# Substitutions in an antibody Fv modelled against an LprI domain protein

The target was a lysozyme inhibitor LprI N-terminal domain-containing protein from Alphaproteobacteria: MRVLAAILTLLISSAAAAQECKTCSMADACTKAYFKATLEAQSATKQAIRDWKQNLDKKASAELSNRGALALQDAMETQVRSELERLKECLAKIR

The starting binder was an antibody Fv: VH: QVQLQQSGAELVKPGASVKISCKASGVDFSSSLINWVKQRPGKGLEWIGQIFSSGSLINYNGKFKGKATLTADKSSSTAYMQLSSLSSEDSAVYFCARIDITKSHGAMDYWGQGTSVTVSS VL: DIQMTQTTSSLSASLGDRVTISCRASQDVSNYVNWYQQKPDGTVKLLIYYASNLQSGVPSRFSGSGSGTDYSLTISNLEQEDIATYFCQQNYRLPLTFGGGTKLEIK

Predicted structure:
């Protein structure tokens, strides 16, 4: 009785794990695409901020430098907001 | 006077390419995020993409990936858009417009005069 | 993509009138809505940013309002120079998208 119950518990857990792994694989693809796009946006934004600061007049204030950097970050956030919606749509298609 | 000066009208054949320029002469190019917008009669305005003046940040509307290529040249304060493999559907007026990264808003505050592209066989 | 819908494509009004142009987003855009004016000669100018902020140099008879999915541009005391096409635009997500435009004519 205990051995049969243990076998049934293992089989149920294995089947549930197998189904969860298929769903995990599909969800993992969605989240990988999101993180890839977000990391690319962050990398491009970091470079744009470096270019902005390097191009500034030597007499430019720290306030002007930071304002430009924040605006470039805001542009990235607009893009990341779009990627979040794509992630939501991707996950919603998983049955 | 126009703060973003665009290159002149283009009359071209199907399959050709064109490169439209957008020169900043009354605005600071180094603080500019240059956007490109297509206008066809009856189709309204379509956003093509944007490029930061350094060339290091470029975002495209997926509809225009492979059609449009954005570049920027800091030394001439000029942004460019190349349109490839032209067809009649590419006949439109194309605007550049800038977002000033030194302002607290993400709106296009100056627009070029527009460049008419006509694709005819 | 977020669709911006201006149901009224053409609007006719008299000098001195108050005109309201509506814009609906296909989803909540959290006041990330801008308004542009295109004159008959094709020139385009920013009027309103972030739903309700008046751009520098724009006459105070222009105002913007709304929230969520519903936004509007109001022109009080309509003047001859206000003959133009008016576009809303969202900058909440990429791609940036525009309304279809509302052409304003004066009787």
């Amino acid at each position: 009785m205990r051995v049969l119950a243990a076998i049934l518990t293992l089989l149920i857990s294995s089947a549930a794990a197998a189904q969860e792994c298929k769903t995990c694989s599909m969800a993992d693809a969605c989240t990988k695409a999101y993180f890839k796009a977000t990391l690319e946006a962050q990398s491009a934004t970091k470079q744009a901020i470096r270019d902005w600061k390097q191009n500034l007049d030597k007499k430019a204030s720290a306030e002007l430098s930071n304002r430009g950097a924040l605006a470039l970050q805001d542009a990235m956030e607009t893009q990341v907001r779009s990627e979040l919606e794509r992630l939501k749509e991707c996950l919603a298609k998983i049955r | 006077q126009v703060q973003l000066q665009q290159s002149g009208a283009e009359l071209v054949k199907p399959g050709a390419s064109v490169k439209i320029s957008c020169k900043a002469s009354g605005v600071d190019f180094s603080s500019s995020l240059i956007n490109w917008v297509k206008q066809r009669p009856g189709k309204g305005l379509e956003w093509i993409g944007q490029i930061f003046s350094s060339g290091s940040l470029i975002n495209y509307n997926g509809k225009f990936k492979g059609k449009a290529t954005l570049t920027a040249d800091k030394s001439s304060s000029t942004a460019y858009m190349q349109l490839s493999s032209l067809s009649s559907e590419d006949s439109a007026v194309y605007f550049c417009a800038r977002i000033d990264i030194t302002k607290s808003h993400g709106a296009m505050d100056y627009w070029g005069q527009g460049t008419s592209v006509t694709v005819s066989s | 993509d977020i669709q911006m819908t201006q149901t009224t494509s053409s609007l006719s009004a008299s000098l001195g009138d108050r005109v309201t142009i509506s814009c609906r987003a296909s989803q909540d855009v959290s006041n990330y809505v801008n308004w542009y004016q295109q004159k008959p000669d094709g020139t385009v100018k920013l009027l309103i940013y972030y739903a309700s902020n008046l751009q520098s140099g724009v006459p105070s008879r222009f105002s913007g309002s709304g929230s969520g999915t519903d936004y509007s541009l109001t022109i009080s005391n309509l003047e001859q120079e206000d003959i133009a096409t008016y576009f809303c635009q969202q900058n909440y997500r990429l791609p940036l998208t525009f309304g279809g435009g509302t052409k304003l004519e004066i009787k």

The site was helical and lay between target Ala44 and Glu85. The heavy chain covered the region around target Trp52, while light CDR3 lay along target Thr78 to Glu85. Binder residues are labelled heavy or light and numbered sequentially along each chain; unlabelled residues belong to the target.

All structures and binding outcomes were computed rather than measured. Each mutant was made from, and compared with, the running best.

## Heavy CDR3 and the light loops

In the mutant combining heavy isoleucine 101 to arginine with light tyrosine 32 to tryptophan, predicted recognition of the target was far poorer. Heavy Ile101 had packed against Trp52, Gly68, Ala71 and Leu72, whereas light Tyr32 had only grazed Arg81. No reliable complex emerged. A charge on that nonpolar patch was a plausible cause, but the substitutions were not separated.

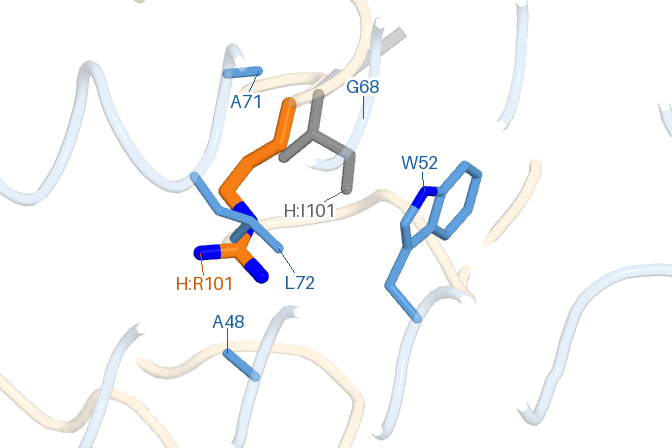
Heavy isoleucine 101 to arginine, overlaid on the earlier pose near Trp52, Ala71 and Leu72, with the old side chain gray, the new one orange and target residues blue. In every panel, a dashed line is a polar contact in that particular model; the discussion ignores those that don't recur across predictions.

With light leucine 94 changed to serine, the complex was predicted to form more readily. Leucine had packed on Thr78 and Gln79 and made a backbone hydrogen bond to Ser82. Serine kept that bond and the Gln79 packing, adding a hydrogen bond to Gln79 and a backbone-to-backbone bond with Thr78, although heavy Asn59 lost its own bond to Gln79. A small polar residue apparently suited this polar stretch. The mutant became the running best.

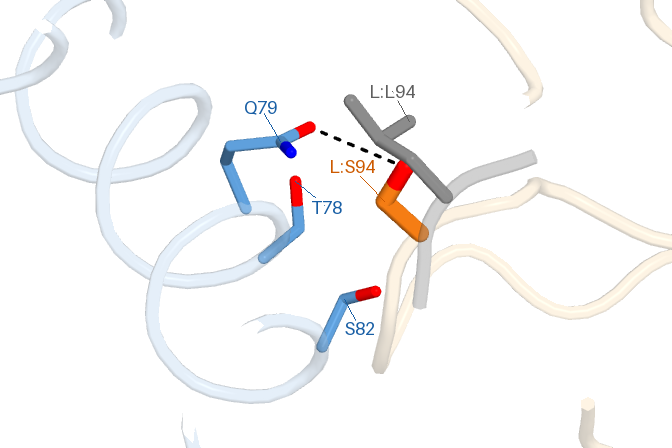
Light leucine 94 to serine, beside Thr78, Gln79 and Ser82.

Light asparagine 91 to glycine probably improved binding, and by a large predicted margin. Both residues scarcely reached Thr78, so the contacts did not explain the gain. Glycine may have relieved crowding or allowed a more favorable loop conformation. It was carried forward with light Ser94.

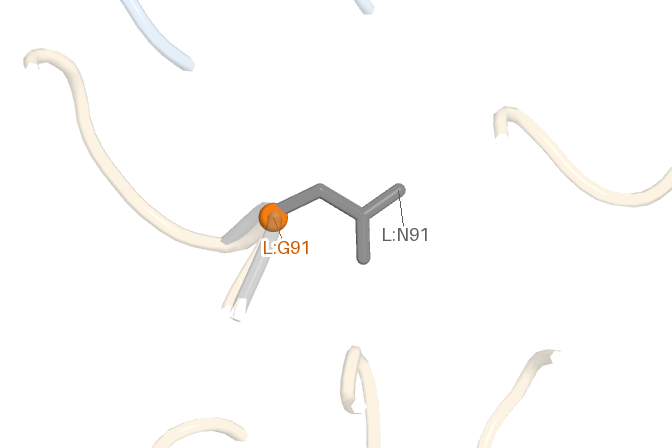
Light asparagine 91 to glycine, with no target residue close enough to be drawn.

## Heavy CDR2 and light CDR3

For this binder, heavy leucine 57 to valine was predicted to hinder binding. Leucine had rested on Ala44 and Ala48, but the shorter valine only brushed Ala44. Neighboring heavy Ser56 lost its hydrogen bonds to Ala48 and Asp51, and new contacts with Ala75 and Thr78 elsewhere in the loop evidently did not compensate. Leucine was retained.

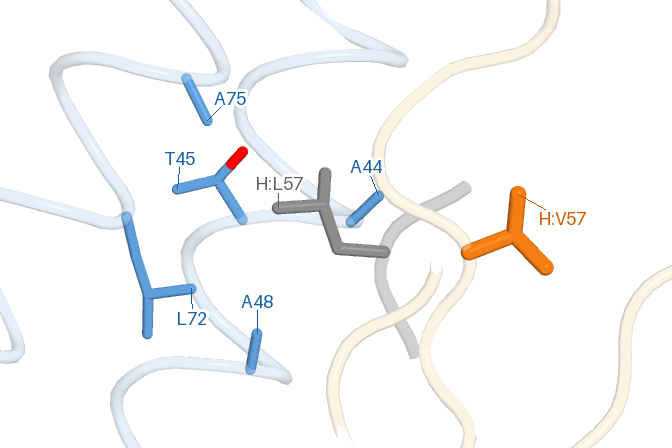
Heavy leucine 57 to valine, near Ala44, Thr45 and Ala48.

Heavy serine 54 to threonine together with light serine 94 to arginine greatly weakened predicted binding. Heavy Ser54 had hydrogen-bonded to Asp51, and light Ser94 to Thr78, Gln79 and Ser82. The mutant could not be placed on the target with confidence. Either larger side chain might have disrupted a close polar fit, and neither was kept.

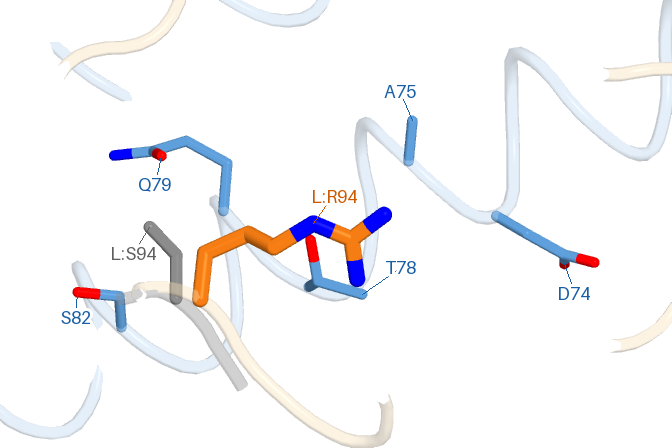
Light serine 94 to arginine, overlaid on the earlier pose near Thr78, Gln79 and Ser82.

In the light tyrosine 92 to threonine mutant, modelled recognition was much poorer. Tyrosine had packed against Arg81 and hydrogen-bonded to it through the backbone, whereas threonine made only glancing contact with Thr78 and Arg81. Adjacent light Arg93 also lost its packing on Ser82 and Glu85. The aromatic ring, a good partner for an arginine side chain, may have held this part of the loop in place.

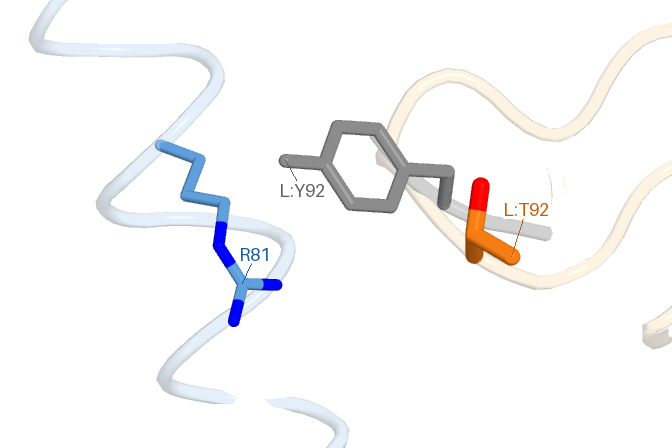
Light tyrosine 92 to threonine, beside Arg81.

## The heavy loops around Asp51 and Trp52

When heavy threonine 102 became glycine, the complex was expected to form far less readily. Threonine had packed on Trp52 and Leu64 and made a backbone hydrogen bond to Arg67. Glycine retained only marginal contact with Leu64 and Arg67. Removing the side chain probably both left a gap and loosened the loop.

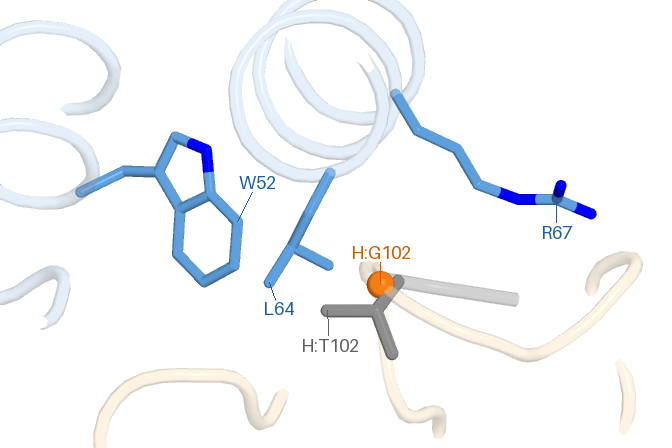
Heavy threonine 102 to glycine, near Trp52, Leu64 and Arg67.

Heavy serine 56 to tyrosine probably impaired binding, with a large predicted loss. Serine had packed on Gln47 and hydrogen-bonded to Asp51 and the Ala48 backbone. Tyrosine lay against all three residues but made neither bond, and heavy Ser54 also lost its bond to Asp51. A new salt bridge from heavy Lys74 to Asp51 did not offset this, suggesting that the short-range hydrogen bonds mattered more.

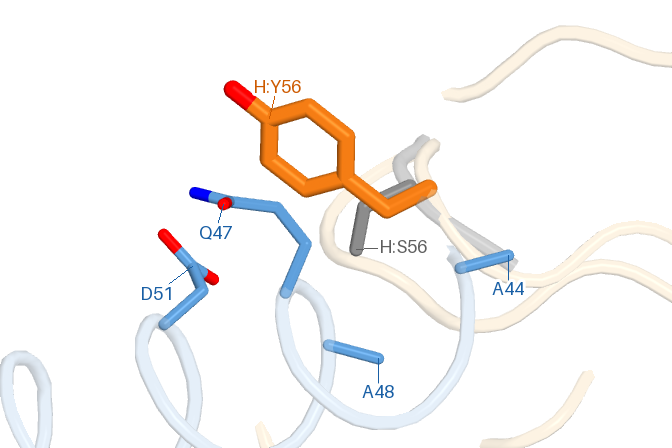
Heavy serine 56 to tyrosine, near Gln47, Ala48 and Asp51.

For this Fv, heavy threonine 102 to tryptophan was predicted to hinder binding severely. In place of the threonine contacts with Trp52, Leu64 and Arg67, there was no dependable binding arrangement. The indole was probably too large. Taken with the glycine result, this pointed to a space suited to a compact side chain.

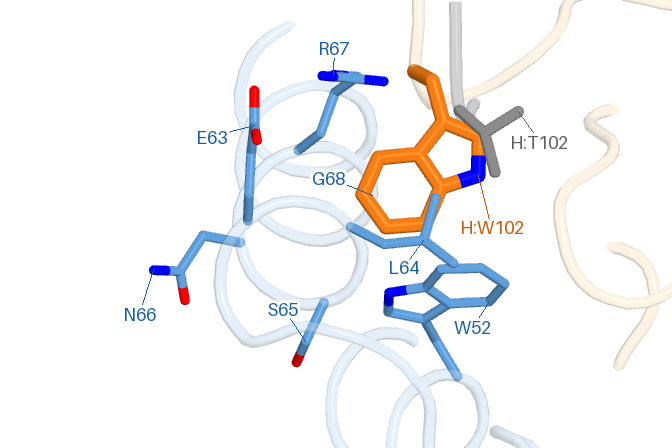
Heavy threonine 102 to tryptophan, overlaid on the earlier pose near Trp52 and Glu63 to Gly68.

Heavy isoleucine 101 to proline sharply weakened computed binding. Proline packed on Arg67, Leu70 and Ala71, giving up the isoleucine contacts with Trp52, Gly68 and Leu72. Heavy Phe52 left Ala48, and heavy Ser54 no longer bonded to Asp51. The short, rigid ring apparently could not fill the nonpolar patch, and the binder shifted.

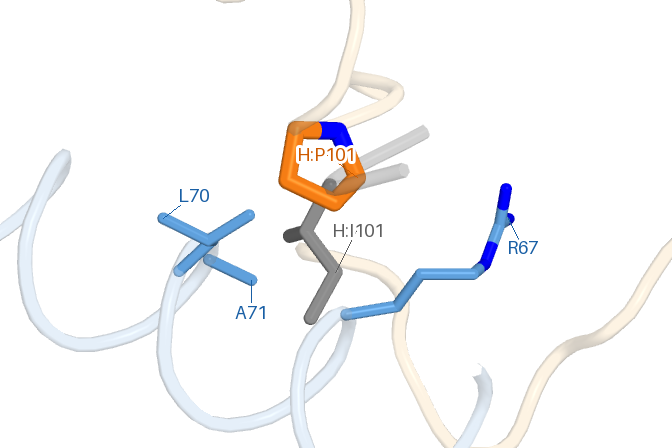
Heavy isoleucine 101 to proline near Arg67, Leu70 and Ala71, with the earlier binder overlaid on the new pose.

In the mutant pairing heavy isoleucine 101 to leucine with light serine 94 to leucine, predicted recognition was far poorer. Heavy Leu101 still packed on Trp52, Ala71 and Leu72 but missed Gly68. Light Leu94 gave up the hydrogen bonds to Thr78 and Gln79. That reversal of an earlier gain probably contributed, so the cost of heavy Leu101 alone remained unknown.

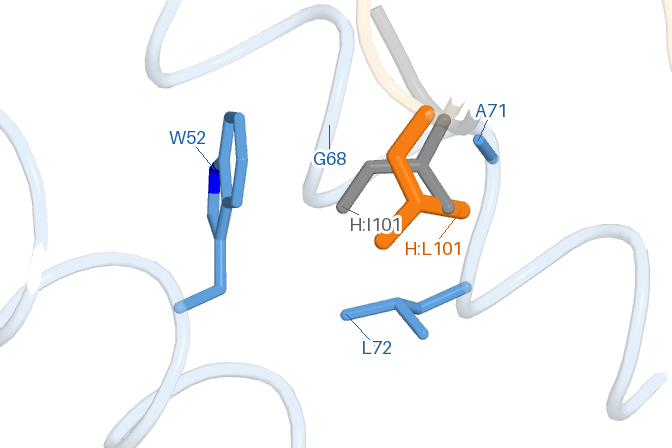
Heavy isoleucine 101 to leucine, against Trp52, Gly68, Ala71 and Leu72.

With heavy serine 56 changed to arginine, the complex was predicted to form less readily. Arginine kept the Gln47 packing and formed a salt bridge with Asp51, but lost the bond to the Ala48 backbone. Charge pairing may have made the loss smaller than with tyrosine, yet serine remained the preferred residue.

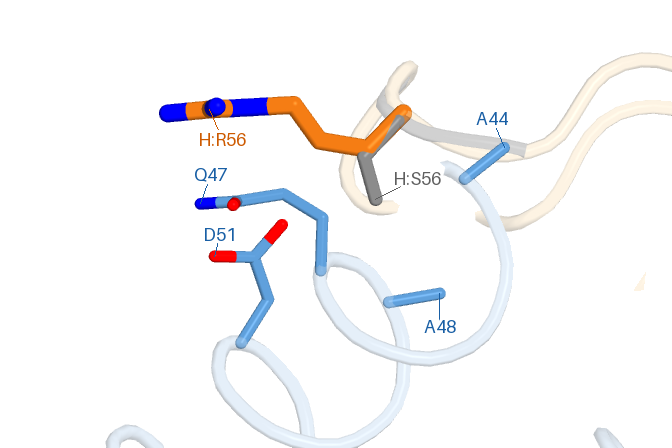
Heavy serine 56 to arginine, near Gln47, Ala48 and Asp51.

## The surface from Asp74 to Glu85

Heavy asparagine 59 to aspartate combined with light tyrosine 92 to arginine probably impaired binding in the model. Heavy Asp59 packed on Gln79, which asparagine had only skimmed. Light Arg92 replaced the tyrosine packing and backbone bond with a positive charge close to Arg81, and light Ser94 lost its bond to Thr78. Repulsion was a reasonable explanation, although neither substitution was tested alone.

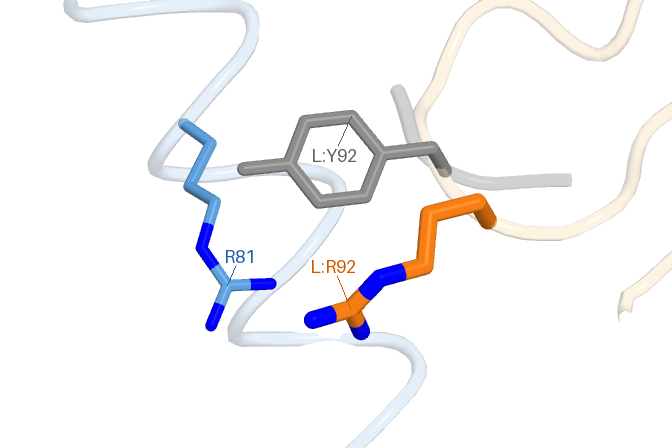
Light tyrosine 92 to arginine, beside Arg81.

For this binder, light glycine 91 to glutamate was expected to hinder binding markedly. Glutamate, like glycine, hardly met Thr78, so direct contacts again offered no explanation. Glycine had now outperformed both asparagine and glutamate, consistent with limited room or a need for backbone freedom.

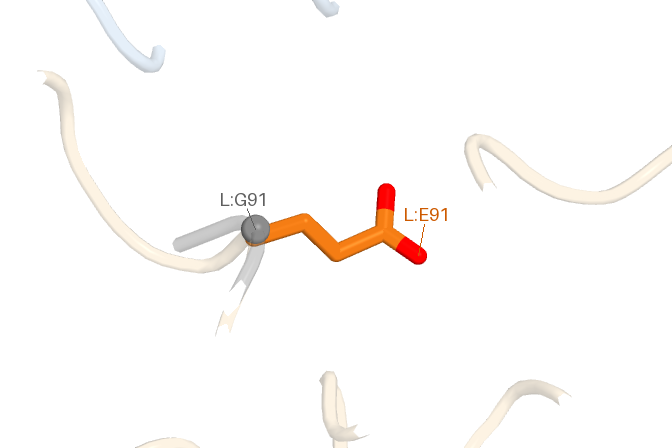
Light glycine 91 to glutamate, with no target residue close enough to be drawn.

Light tyrosine 92 to isoleucine greatly weakened predicted binding. Like threonine, isoleucine lost both the packing and the backbone bond at Arg81 and only grazed that residue and Thr78. Hydrophobicity alone therefore seemed insufficient, and the reach and flat face of tyrosine probably mattered.

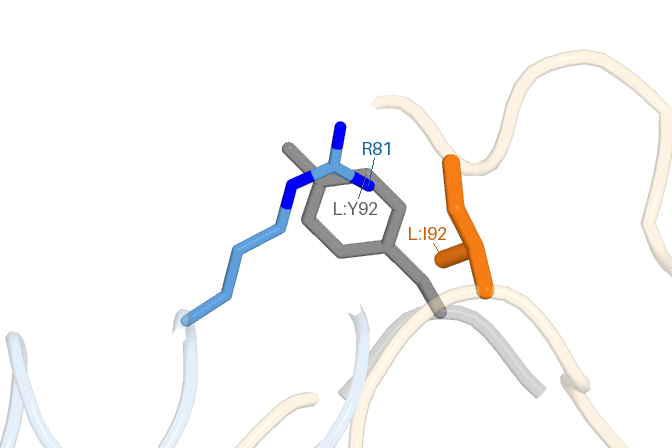
Light tyrosine 92 to isoleucine, beside Arg81.

In the mutant carrying light tyrosine 32 to lysine and light serine 94 to asparagine, predicted recognition was better. Light Tyr32 had made no stable contact, whereas lysine formed a salt bridge with Asp74, despite lying near the like-charged Arg81. Light Asn94 preserved the hydrogen bonds to Thr78, Gln79 and Ser82 and added packing on Thr78. Either substitution could have supplied the gain, and both were carried forward.

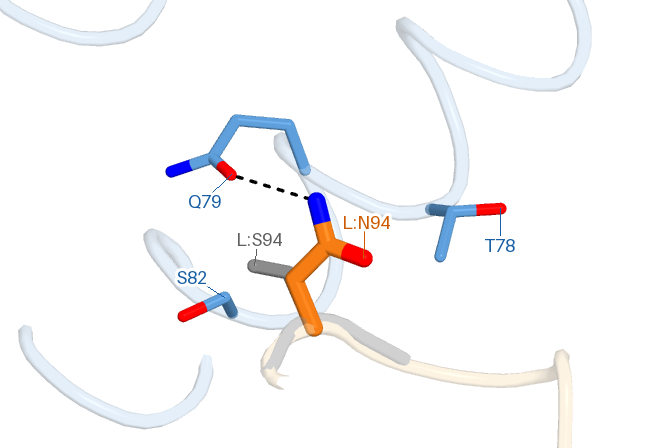
Light serine 94 to asparagine, beside Thr78, Gln79 and Ser82.

## The resulting interface

The best design overall had this sequence: VH: QVQLQQSGAELVKPGASVKISCKASGVDFSSSLINWVKQRPGKGLEWIGQIFSSGSLINYNGKFKGKATLTADKSSSTAYMQLSSLSSEDSAVYFCARIDITKSHGAMDYWGQGTSVTVSS VL: DIQMTQTTSSLSASLGDRVTISCRASQDVSNKVNWYQQKPDGTVKLLIYYASNLQSGVPSRFSGSGSGTDYSLTISNLEQEDIATYFCQQGYRNPLTFGGGTKLEIK

It differed from the start by light tyrosine 32 to lysine, light asparagine 91 to glycine and light leucine 94 to asparagine. Its interface was modelled with confidence, and its predicted binding was far better than that of the starting Fv.

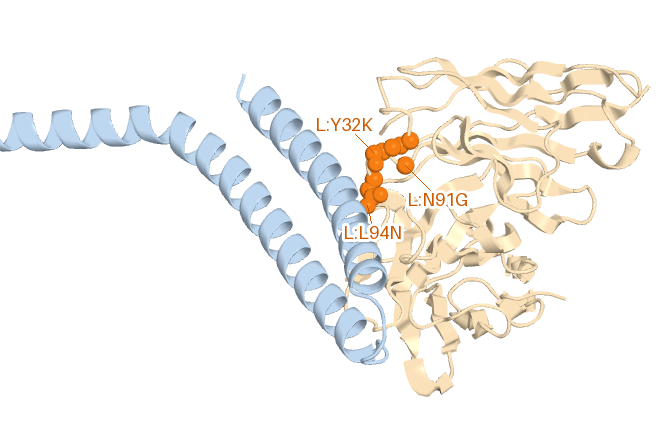
The whole final complex, with the target pale blue, the binder pale orange and side chains that differ from the start as orange spheres.

On the heavy chain, the predictions favored nonpolar packing around Trp52 by heavy Phe52, which was never varied, heavy Ile101 and the compact heavy Thr102. Asp51 was best met by the small hydroxyl side chains of heavy Ser54 and Ser56, with heavy Leu57 long enough to reach Ala48. On the light chain, they favored glycine at 91, tyrosine at 92 against Arg81, and a small polar residue at 94 bonding to Thr78, Gln79 and Ser82. Light Arg93, also unvaried, paired with Glu85, and light Lys32 with Asp74, although the lysine's separate benefit was not established.

The predictions argued against bulky residues at heavy 56, shortening heavy 57, proline at heavy 101, either extreme of size at heavy 102, asparagine or glutamate at light 91, and beta-branched residues at light 92. Arginine at heavy 101, light 92 or light 94 also appeared unfavorable, though it was tested there only alongside a second substitution.